# Designing a minibinder against a bacterial sulfurtransferase

The target is a sulfurtransferase from Gammaproteobacteria, possibly a single domain of the protein.

Target sequence: MTQTAVRNQTSPNHRPLPVDEDGFLIDPTDWNAGMARVMAELDEIGPLGRDHWSIIYYLREHRMTYGAIPPVSQICRTHGMERDAVRRLFGSCRQAWRIAGLPHPGDEALSYMS

Its binding site is mostly helical and mixes aromatic, polar and charged side chains. The binder has 73 residues and approaches with its second and third helices.

Starting design: GKKEELKAYLSELFRELLEEYNFDSFFSLPNAEKYIKEFLADENATDDEFEGFIFYIEAMIQEIKAEKEKKQQ

Predicted structure:
Amino acid sequence: MTQTAVRNQTSPNHRPLPVDEDGFLIDPTDWNAGMARVMAELDEIGPLGRDHWSIIYYLREHRMTYGAIPPVSQICRTHGMERDAVRRLFGSCRQAWRIAGLPHPGDEALSYMS
Amino acid sequence: GKKEELKAYLSELFRELLEEYNFDSFFSLPNAEKYIKEFLADENATDDEFEGFIFYIEAMIQEIKAEKEKKQQ
Repeated sequence: MTQTAVRNQTSPNHRPLPVDEDGFLIDPTDWNAGMARVMAELDEIGPLGRDHWSIIYYLREHRMTYGAIPPVSQICRTHGMERDAVRRLFGSCRQAWRIAGLPHPGDEALSYMS
Repeated sequence: GKKEELKAYLSELFRELLEEYNFDSFFSLPNAEKYIKEFLADENATDDEFEGFIFYIEAMIQEIKAEKEKKQQ
């Protein structure tokens, strides 16, 4: 089944993203590419291209598989990118995680992302 | 068009992952396989999203190859 364009039946307004106080989606099943684009716009990282999307998909799968944030060096090595590519593309690992629509990682993990 | 070409290429990469590597324990096979099938069915995905997903799958293949080379040493 396609992800319906409107997840929550209501369509009349463009409400702020349903995020918690730290900026992570409250319900990660609500994530879609449009939300990723909105989050990227809010973070002023520009339009999302091939490299952004590849990392977003990597993050989403890694979280679902291991339940943890992958090391930045692993992301970069896997993609054949320079060590600072995630910071260059997203500003920080924290922003990349938020844009990927992953759930709040917990206070301990969050402290490693800042 | 371009999207059909991207879908065909992604399908070939996915077949390679299933046949060559069986999505072993390094990349949780149940989630990756499901996600790939759902993505292939997504009529609303843009070319950039497809190109990014393809790049992601290619990166996964490189990780599997690197792990295979370690085991053979």

All structures and binding effects described here are computational predictions rather than measurements. Each trial makes one or more substitutions in the baseline, meaning the best binder so far, and is compared with it.

## Helix 2, its preceding loop and the face of helix 3

Trial 1 makes Tyr35→Leu in helix 2, where the tyrosine rests against target Tyr57. The substitution is predicted to improve binding and enters the baseline. Leucine only grazes target Glu61, while binder Phe26 gains contact with target Tyr66. The benefit may therefore be indirect, with a smaller side chain letting the loop settle against the target.

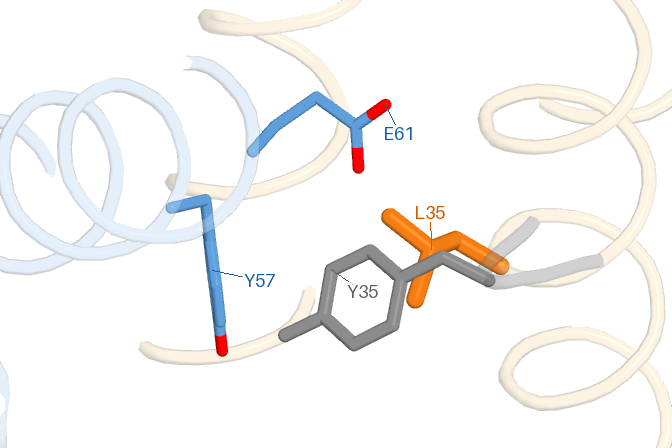
Tyr35→Leu, with the old side chain in gray, the new one in orange, and target Tyr57 and Glu61 in blue. Only one of the repeated predictions is pictured each time, with dashes for its possible hydrogen bonds; the text counts only contacts that most of the models share.

Trial 2 tests Phe55→Val in helix 3, replacing a ring that lies against target Arg50, Ser54 and His79. The modelled interface deteriorates, so Phe55 stays. Valine reaches Arg50 and Ser54 but not His79, and binder Tyr56 loses its backbone hydrogen bond to target Ser54. A short, branched side chain seems unable to span this patch.

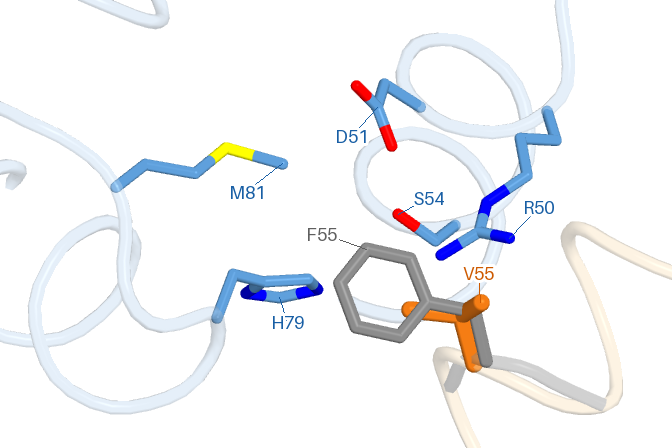
Phe55→Val beside target Arg50, Asp51, Ser54, His79 and Met81.

Trial 3 introduces Phe26→Pro in the loop, where phenylalanine touches target Tyr66 and forms a backbone hydrogen bond to it. The result is a predicted gain, and Pro26 is kept. The hydrogen bond survives without the aromatic contact, and binder Asn31 gains a hydrogen bond to target Thr65. Proline restricts the backbone and may hold the loop in a useful shape.

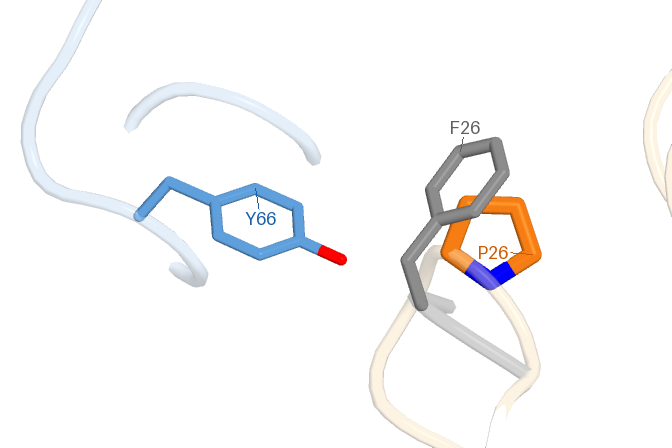
Phe26→Pro beside target Tyr66.

Trial 4 combines Glu49→Trp and Phe55→Trp in helix 3. Glu49 forms a salt bridge with target Arg37, touches target Trp53 and makes a backbone hydrogen bond to target Tyr57. Phe55 meets target Arg50, Ser54, His79 and Met81. A large predicted loss follows, and the baseline stands. The binder cannot be placed reliably, so there are no new contacts to interpret. Excess bulk and removal of the salt bridge are both plausible causes.

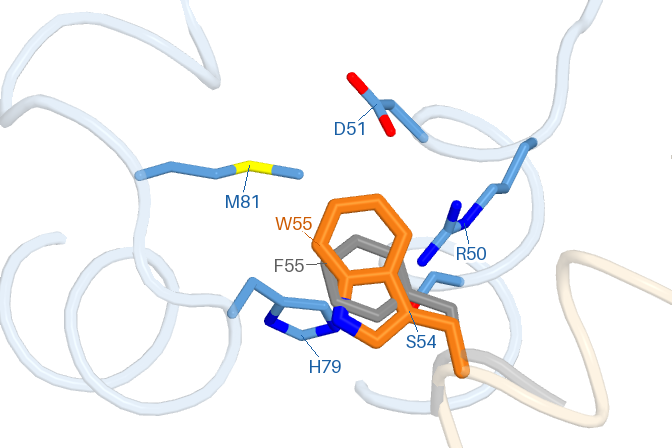
Phe55→Trp with target Arg50, Asp51, Ser54, His79 and Met81.

Trial 5 makes Lys34→Ile at a helix 2 position with no consistent target contact. Predicted binding is essentially unchanged, and Lys34 remains. Isoleucine does reach target Met64, but an added hydrophobic contact need not bring a net benefit.

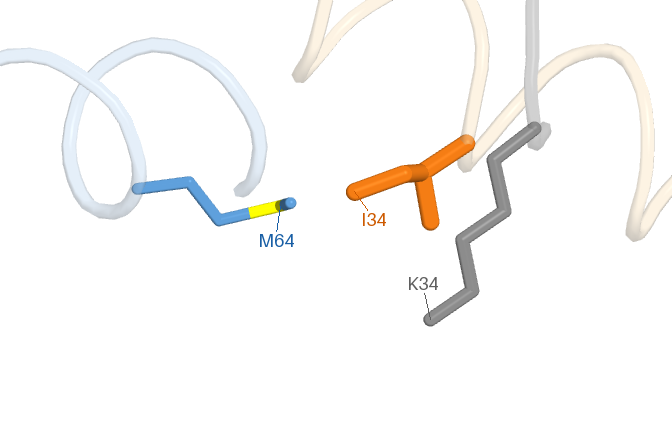
Lys34→Ile near target Met64.

## Helix 3 along the target's helices

Trial 6 pairs Asp48→Glu with Tyr56→Phe. Asp48 touches target Gly49. Tyr56 sits among target Ser54, Tyr57, Tyr58 and Glu61, with a backbone hydrogen bond to Ser54. The modelled interface improves, and both substitutions are carried forward. The new residues retain these contacts, and binder Ser28 gains a backbone hydrogen bond to target Glu61. Removing the hydroxyl may lower the cost of burying the ring, though the longer acid at position 48 could also contribute.

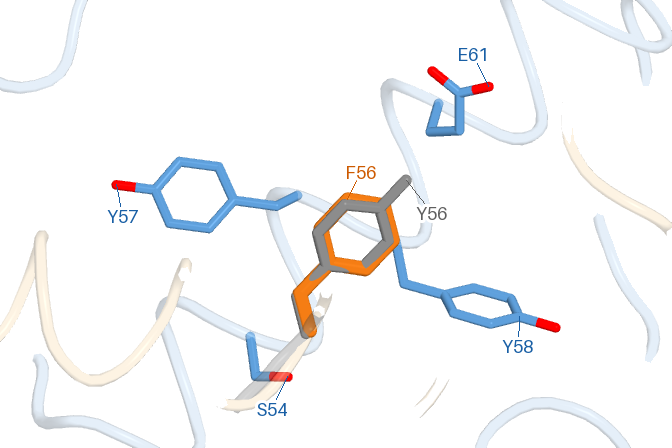
Tyr56→Phe among target Ser54, Tyr57, Tyr58 and Glu61.

Trial 7 makes Phe55→Ala, removing the ring that meets target Arg50, Ser54, His79 and Met81. This is predicted to impair binding and is set aside. Alanine merely brushes Arg50 and Ser54. As with valine, the likely problem is insufficient reach across the patch.

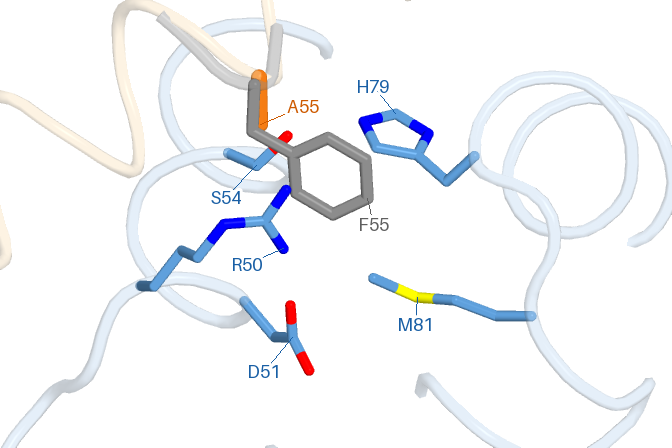
Phe55→Ala beside target Arg50, Asp51, Ser54, His79 and Met81.

Trial 8 combines Glu49→Gln with Phe56→Tyr. Glu49 pairs with target Arg37 and touches target Trp53, while Phe56 contacts target Ser54, Tyr57, Tyr58 and Glu61. The outcome is a predicted loss, and neither is kept. Glutamine retains the Trp53 contact but trades the salt bridge for a hydrogen bond. Tyrosine preserves the ring's contacts, and binder Asn31 and Leu35 gain interactions with target Met64. The missing charge, the restored hydroxyl or both may outweigh those additions.

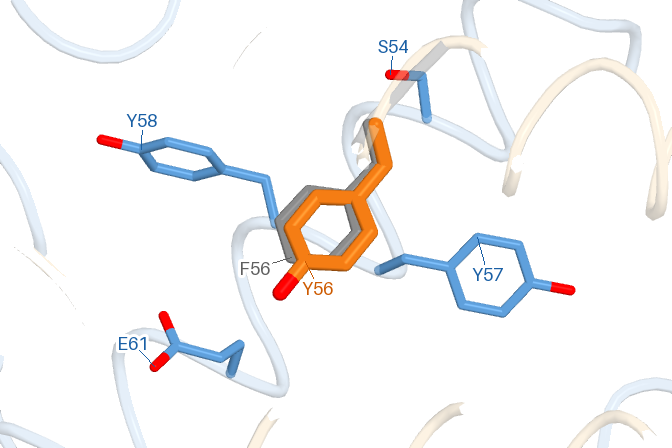
Phe56→Tyr among target Ser54, Tyr57, Tyr58 and Glu61.

Trial 9 makes Asn31→His in helix 2 together with Glu49→Asp. Asn31 touches target Met64, and Glu49 engages target Arg37 and Trp53. The modelled interface deteriorates sharply, leaving the baseline in place. Histidine contacts target Met64 and Glu61, hydrogen-bonding to the latter. Aspartate keeps the salt bridge but loses Trp53. In the binder loop, Pro26 and Ser28 lose their backbone hydrogen bonds to the target, and Ser28 leaves target Thr65. Either the disturbed loop or the shorter acid could be responsible.

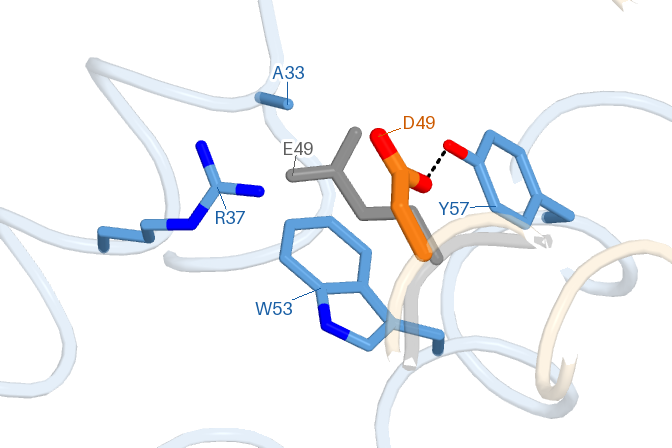
Glu49→Asp with target Ala33, Arg37, Trp53 and Tyr57.

Trial 10 tests Ala59→Ile farther along helix 3, where alanine touches target Thr78. It is predicted to improve binding and joins the baseline. Isoleucine reaches target Tyr58 and His79 as well as Thr78, probably filling space that a methyl group leaves open. Binder Glu49 gains a hydrogen bond to target Tyr57, and binder Glu63 meets target Tyr58. Meanwhile, binder Phe55 and Phe56 give up packing against target Met81 and Ser54, respectively.

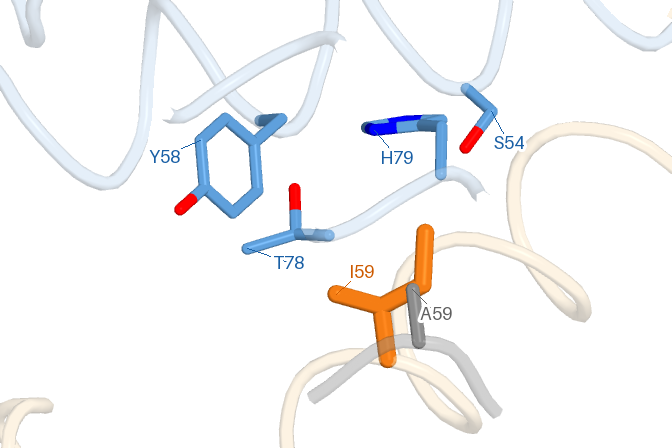
Ala59→Ile among target Ser54, Tyr58, Thr78 and His79.

## The loop facing target Glu61

Trial 11 pairs Leu10→Ile in helix 1 with Phe27→Trp in the loop. Leu10 has no lasting target contact, and Phe27 lies against target Glu61. The pair yields a predicted gain, and both are adopted. Ile10 still makes no regular contact, whereas Trp27 spreads across target Tyr58, Glu61 and His62 and makes a backbone hydrogen bond to target Tyr66. Binder Pro26 loses its own bond to Tyr66, and binder Asn31 and Phe39 leave target Met64 and Tyr57, respectively. The broad indole ring is a plausible explanation, but its effect is not separated from that of Ile10.

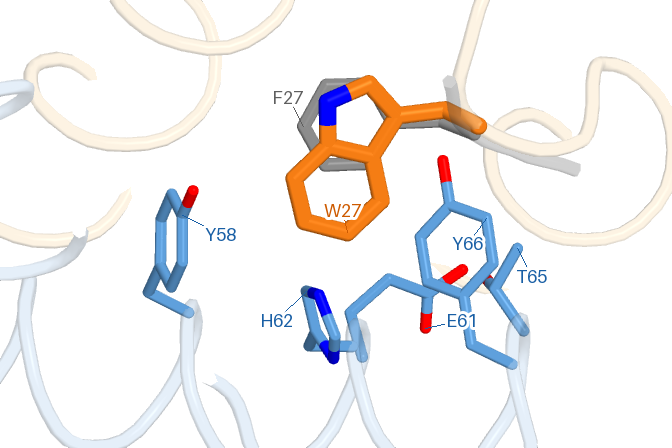
Phe27→Trp with target Tyr58, Glu61, His62, Thr65 and Tyr66.

Trial 12 combines Ser28→Phe in the loop with Phe53→Tyr in helix 3. Ser28 skims target Thr65, and Phe53 rests on target Tyr57. The pair is predicted to impair binding severely and is dropped. Tyr53 keeps its partner and Phe28 meets target Glu61, but the binder shifts. Although other contacts form, binder Trp27 loses target Tyr58, His62 and the bond to Tyr66. A bulky neighbor may displace the tryptophan, though the new hydroxyl at position 53 could matter too.

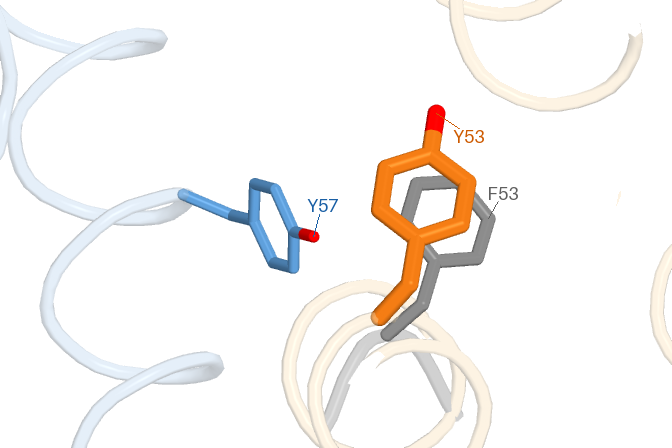
Phe53→Tyr beside target Tyr57.

## Helix 3 opposite target Ser54, Tyr57 and Thr78

Trial 13 makes Gly52→Thr and Phe55→Glu. Gly52 lies just within reach of target Arg50, Trp53, Ser54 and Tyr57, while Phe55 covers target Arg50, Ser54 and His79. The predicted loss is large, and the baseline holds. No reliable bound arrangement emerges, so contacts cannot explain the result. Threonine may crowd a tight approach between helices, and glutamate may be costly to bury.

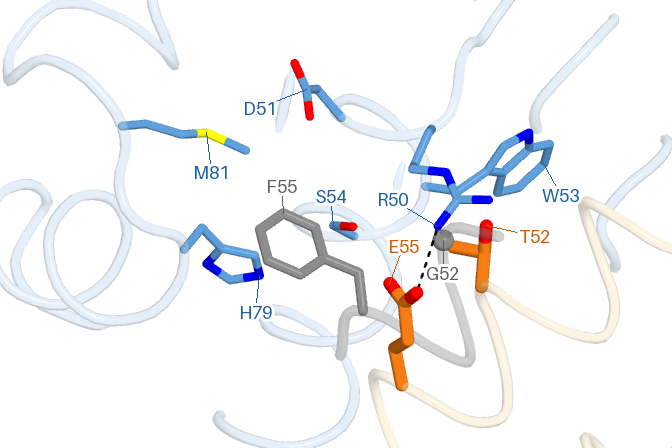
Gly52→Thr and Phe55→Glu with target Arg50, Asp51, Trp53, Ser54, His79 and Met81.

Trial 14 tests Phe55→Gly with Phe56→Ile. The first ring contacts target Arg50, Ser54 and His79, and the second meets target Tyr57, Tyr58 and Glu61. The modelled interface deteriorates greatly, so both rings stay. Glycine only grazes Ser54, while isoleucine touches Ser54 and the tyrosines but misses Glu61. Some contacts appear elsewhere, but binder Glu63 loses a hydrogen bond to target Tyr58. Reduced aromatic surface and a helix loosened by glycine are likely contributors.

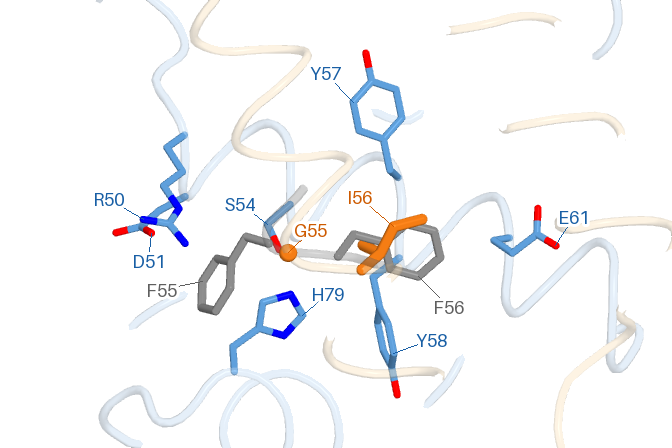
Phe55→Gly and Phe56→Ile with target Arg50, Ser54, Tyr57, Tyr58, Glu61 and His79.

Trial 15 introduces Ile59→Gln where isoleucine nestles among target Tyr58, Thr78 and His79. This substitution alone brings a large predicted loss and is rejected. Glutamine keeps only a faint contact with Thr78. Binder Glu63 loses its bond to target Tyr58, and binder Trp27 loses target His62 and Tyr66 as nearby residues gain contacts. The site appears to prefer a branched hydrocarbon to a flexible polar amide.

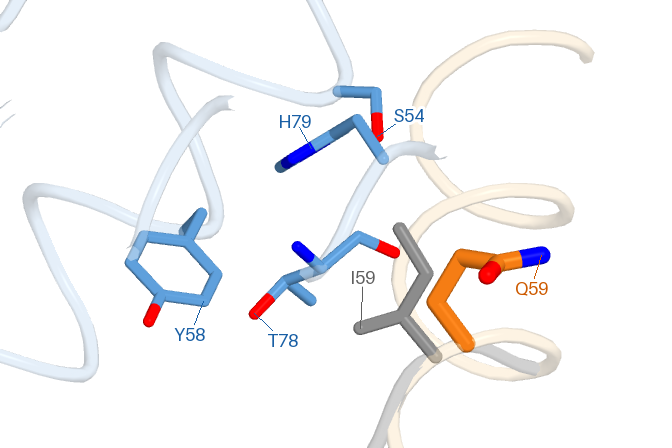
Ile59→Gln among target Ser54, Tyr58, Thr78 and His79.

Trial 16 pairs Glu49→Thr with Phe53→Ala. Glu49 engages target Arg37 and Trp53, and Phe53 touches target Tyr57. Together they are predicted to impair binding, and neither is retained. Threonine meets Trp53 and Tyr57 without a salt bridge, while alanine still reaches Tyr57. Binder Trp27 and Glu63 lose the same interactions as in trial 15. The absent charge and the smaller surface at position 53 may each contribute.

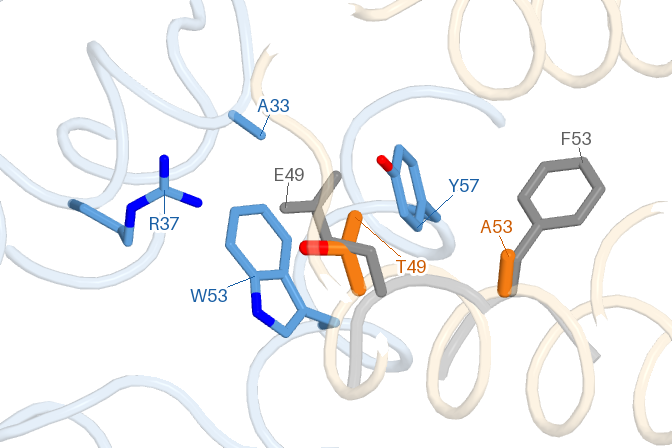
Glu49→Thr and Phe53→Ala with target Ala33, Arg37, Trp53 and Tyr57.

## The whole interface

The best design is the baseline established in trial 11. It carries Leu10→Ile, Phe26→Pro, Phe27→Trp, Tyr35→Leu, Asp48→Glu, Tyr56→Phe and Ala59→Ile. Its interface is modelled with confidence, and its predicted binding is far better than that of the starting design.

Final design: GKKEELKAYISELFRELLEEYNFDSPWSLPNAEKLIKEFLADENATDEEFEGFIFFIEIMIQEIKAEKEKKQQ

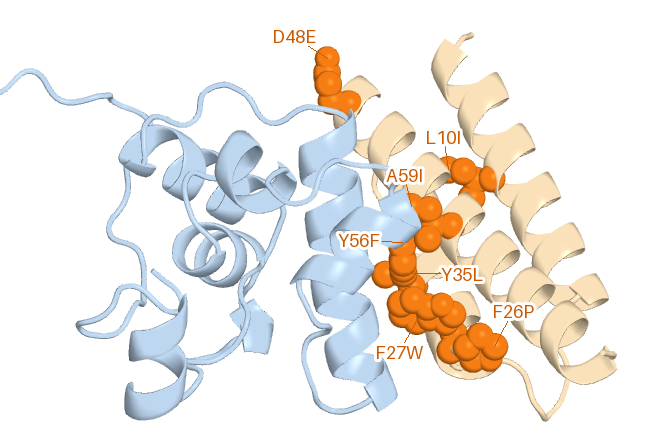
The final complex, with the target in pale blue, the binder in pale orange and side chains that differ from the start as orange spheres.

The predictions favor a hydrophobic face on binder helix 3. Phe55 covers target Arg50, Ser54 and His79, and Ile59 fits among target Tyr58, Thr78 and His79. Single substitutions support both choices, as they do proline at binder position 26 and leucine at 35.

Other preferences rest on paired substitutions and are less certain. The models favor a long acidic side chain at binder position 49, reaching target Arg37 and Trp53. They also favor phenylalanines at 53 and 56 against target Tyr57, and tryptophan at 27 across target Tyr58, Glu61 and His62.

The predictions argue against small side chains at binder position 55 and a polar amide at 59. More tentatively, they disfavor tryptophan or an acid at 55, a shorter or neutral residue at 49, and added bulk at 28 or 52.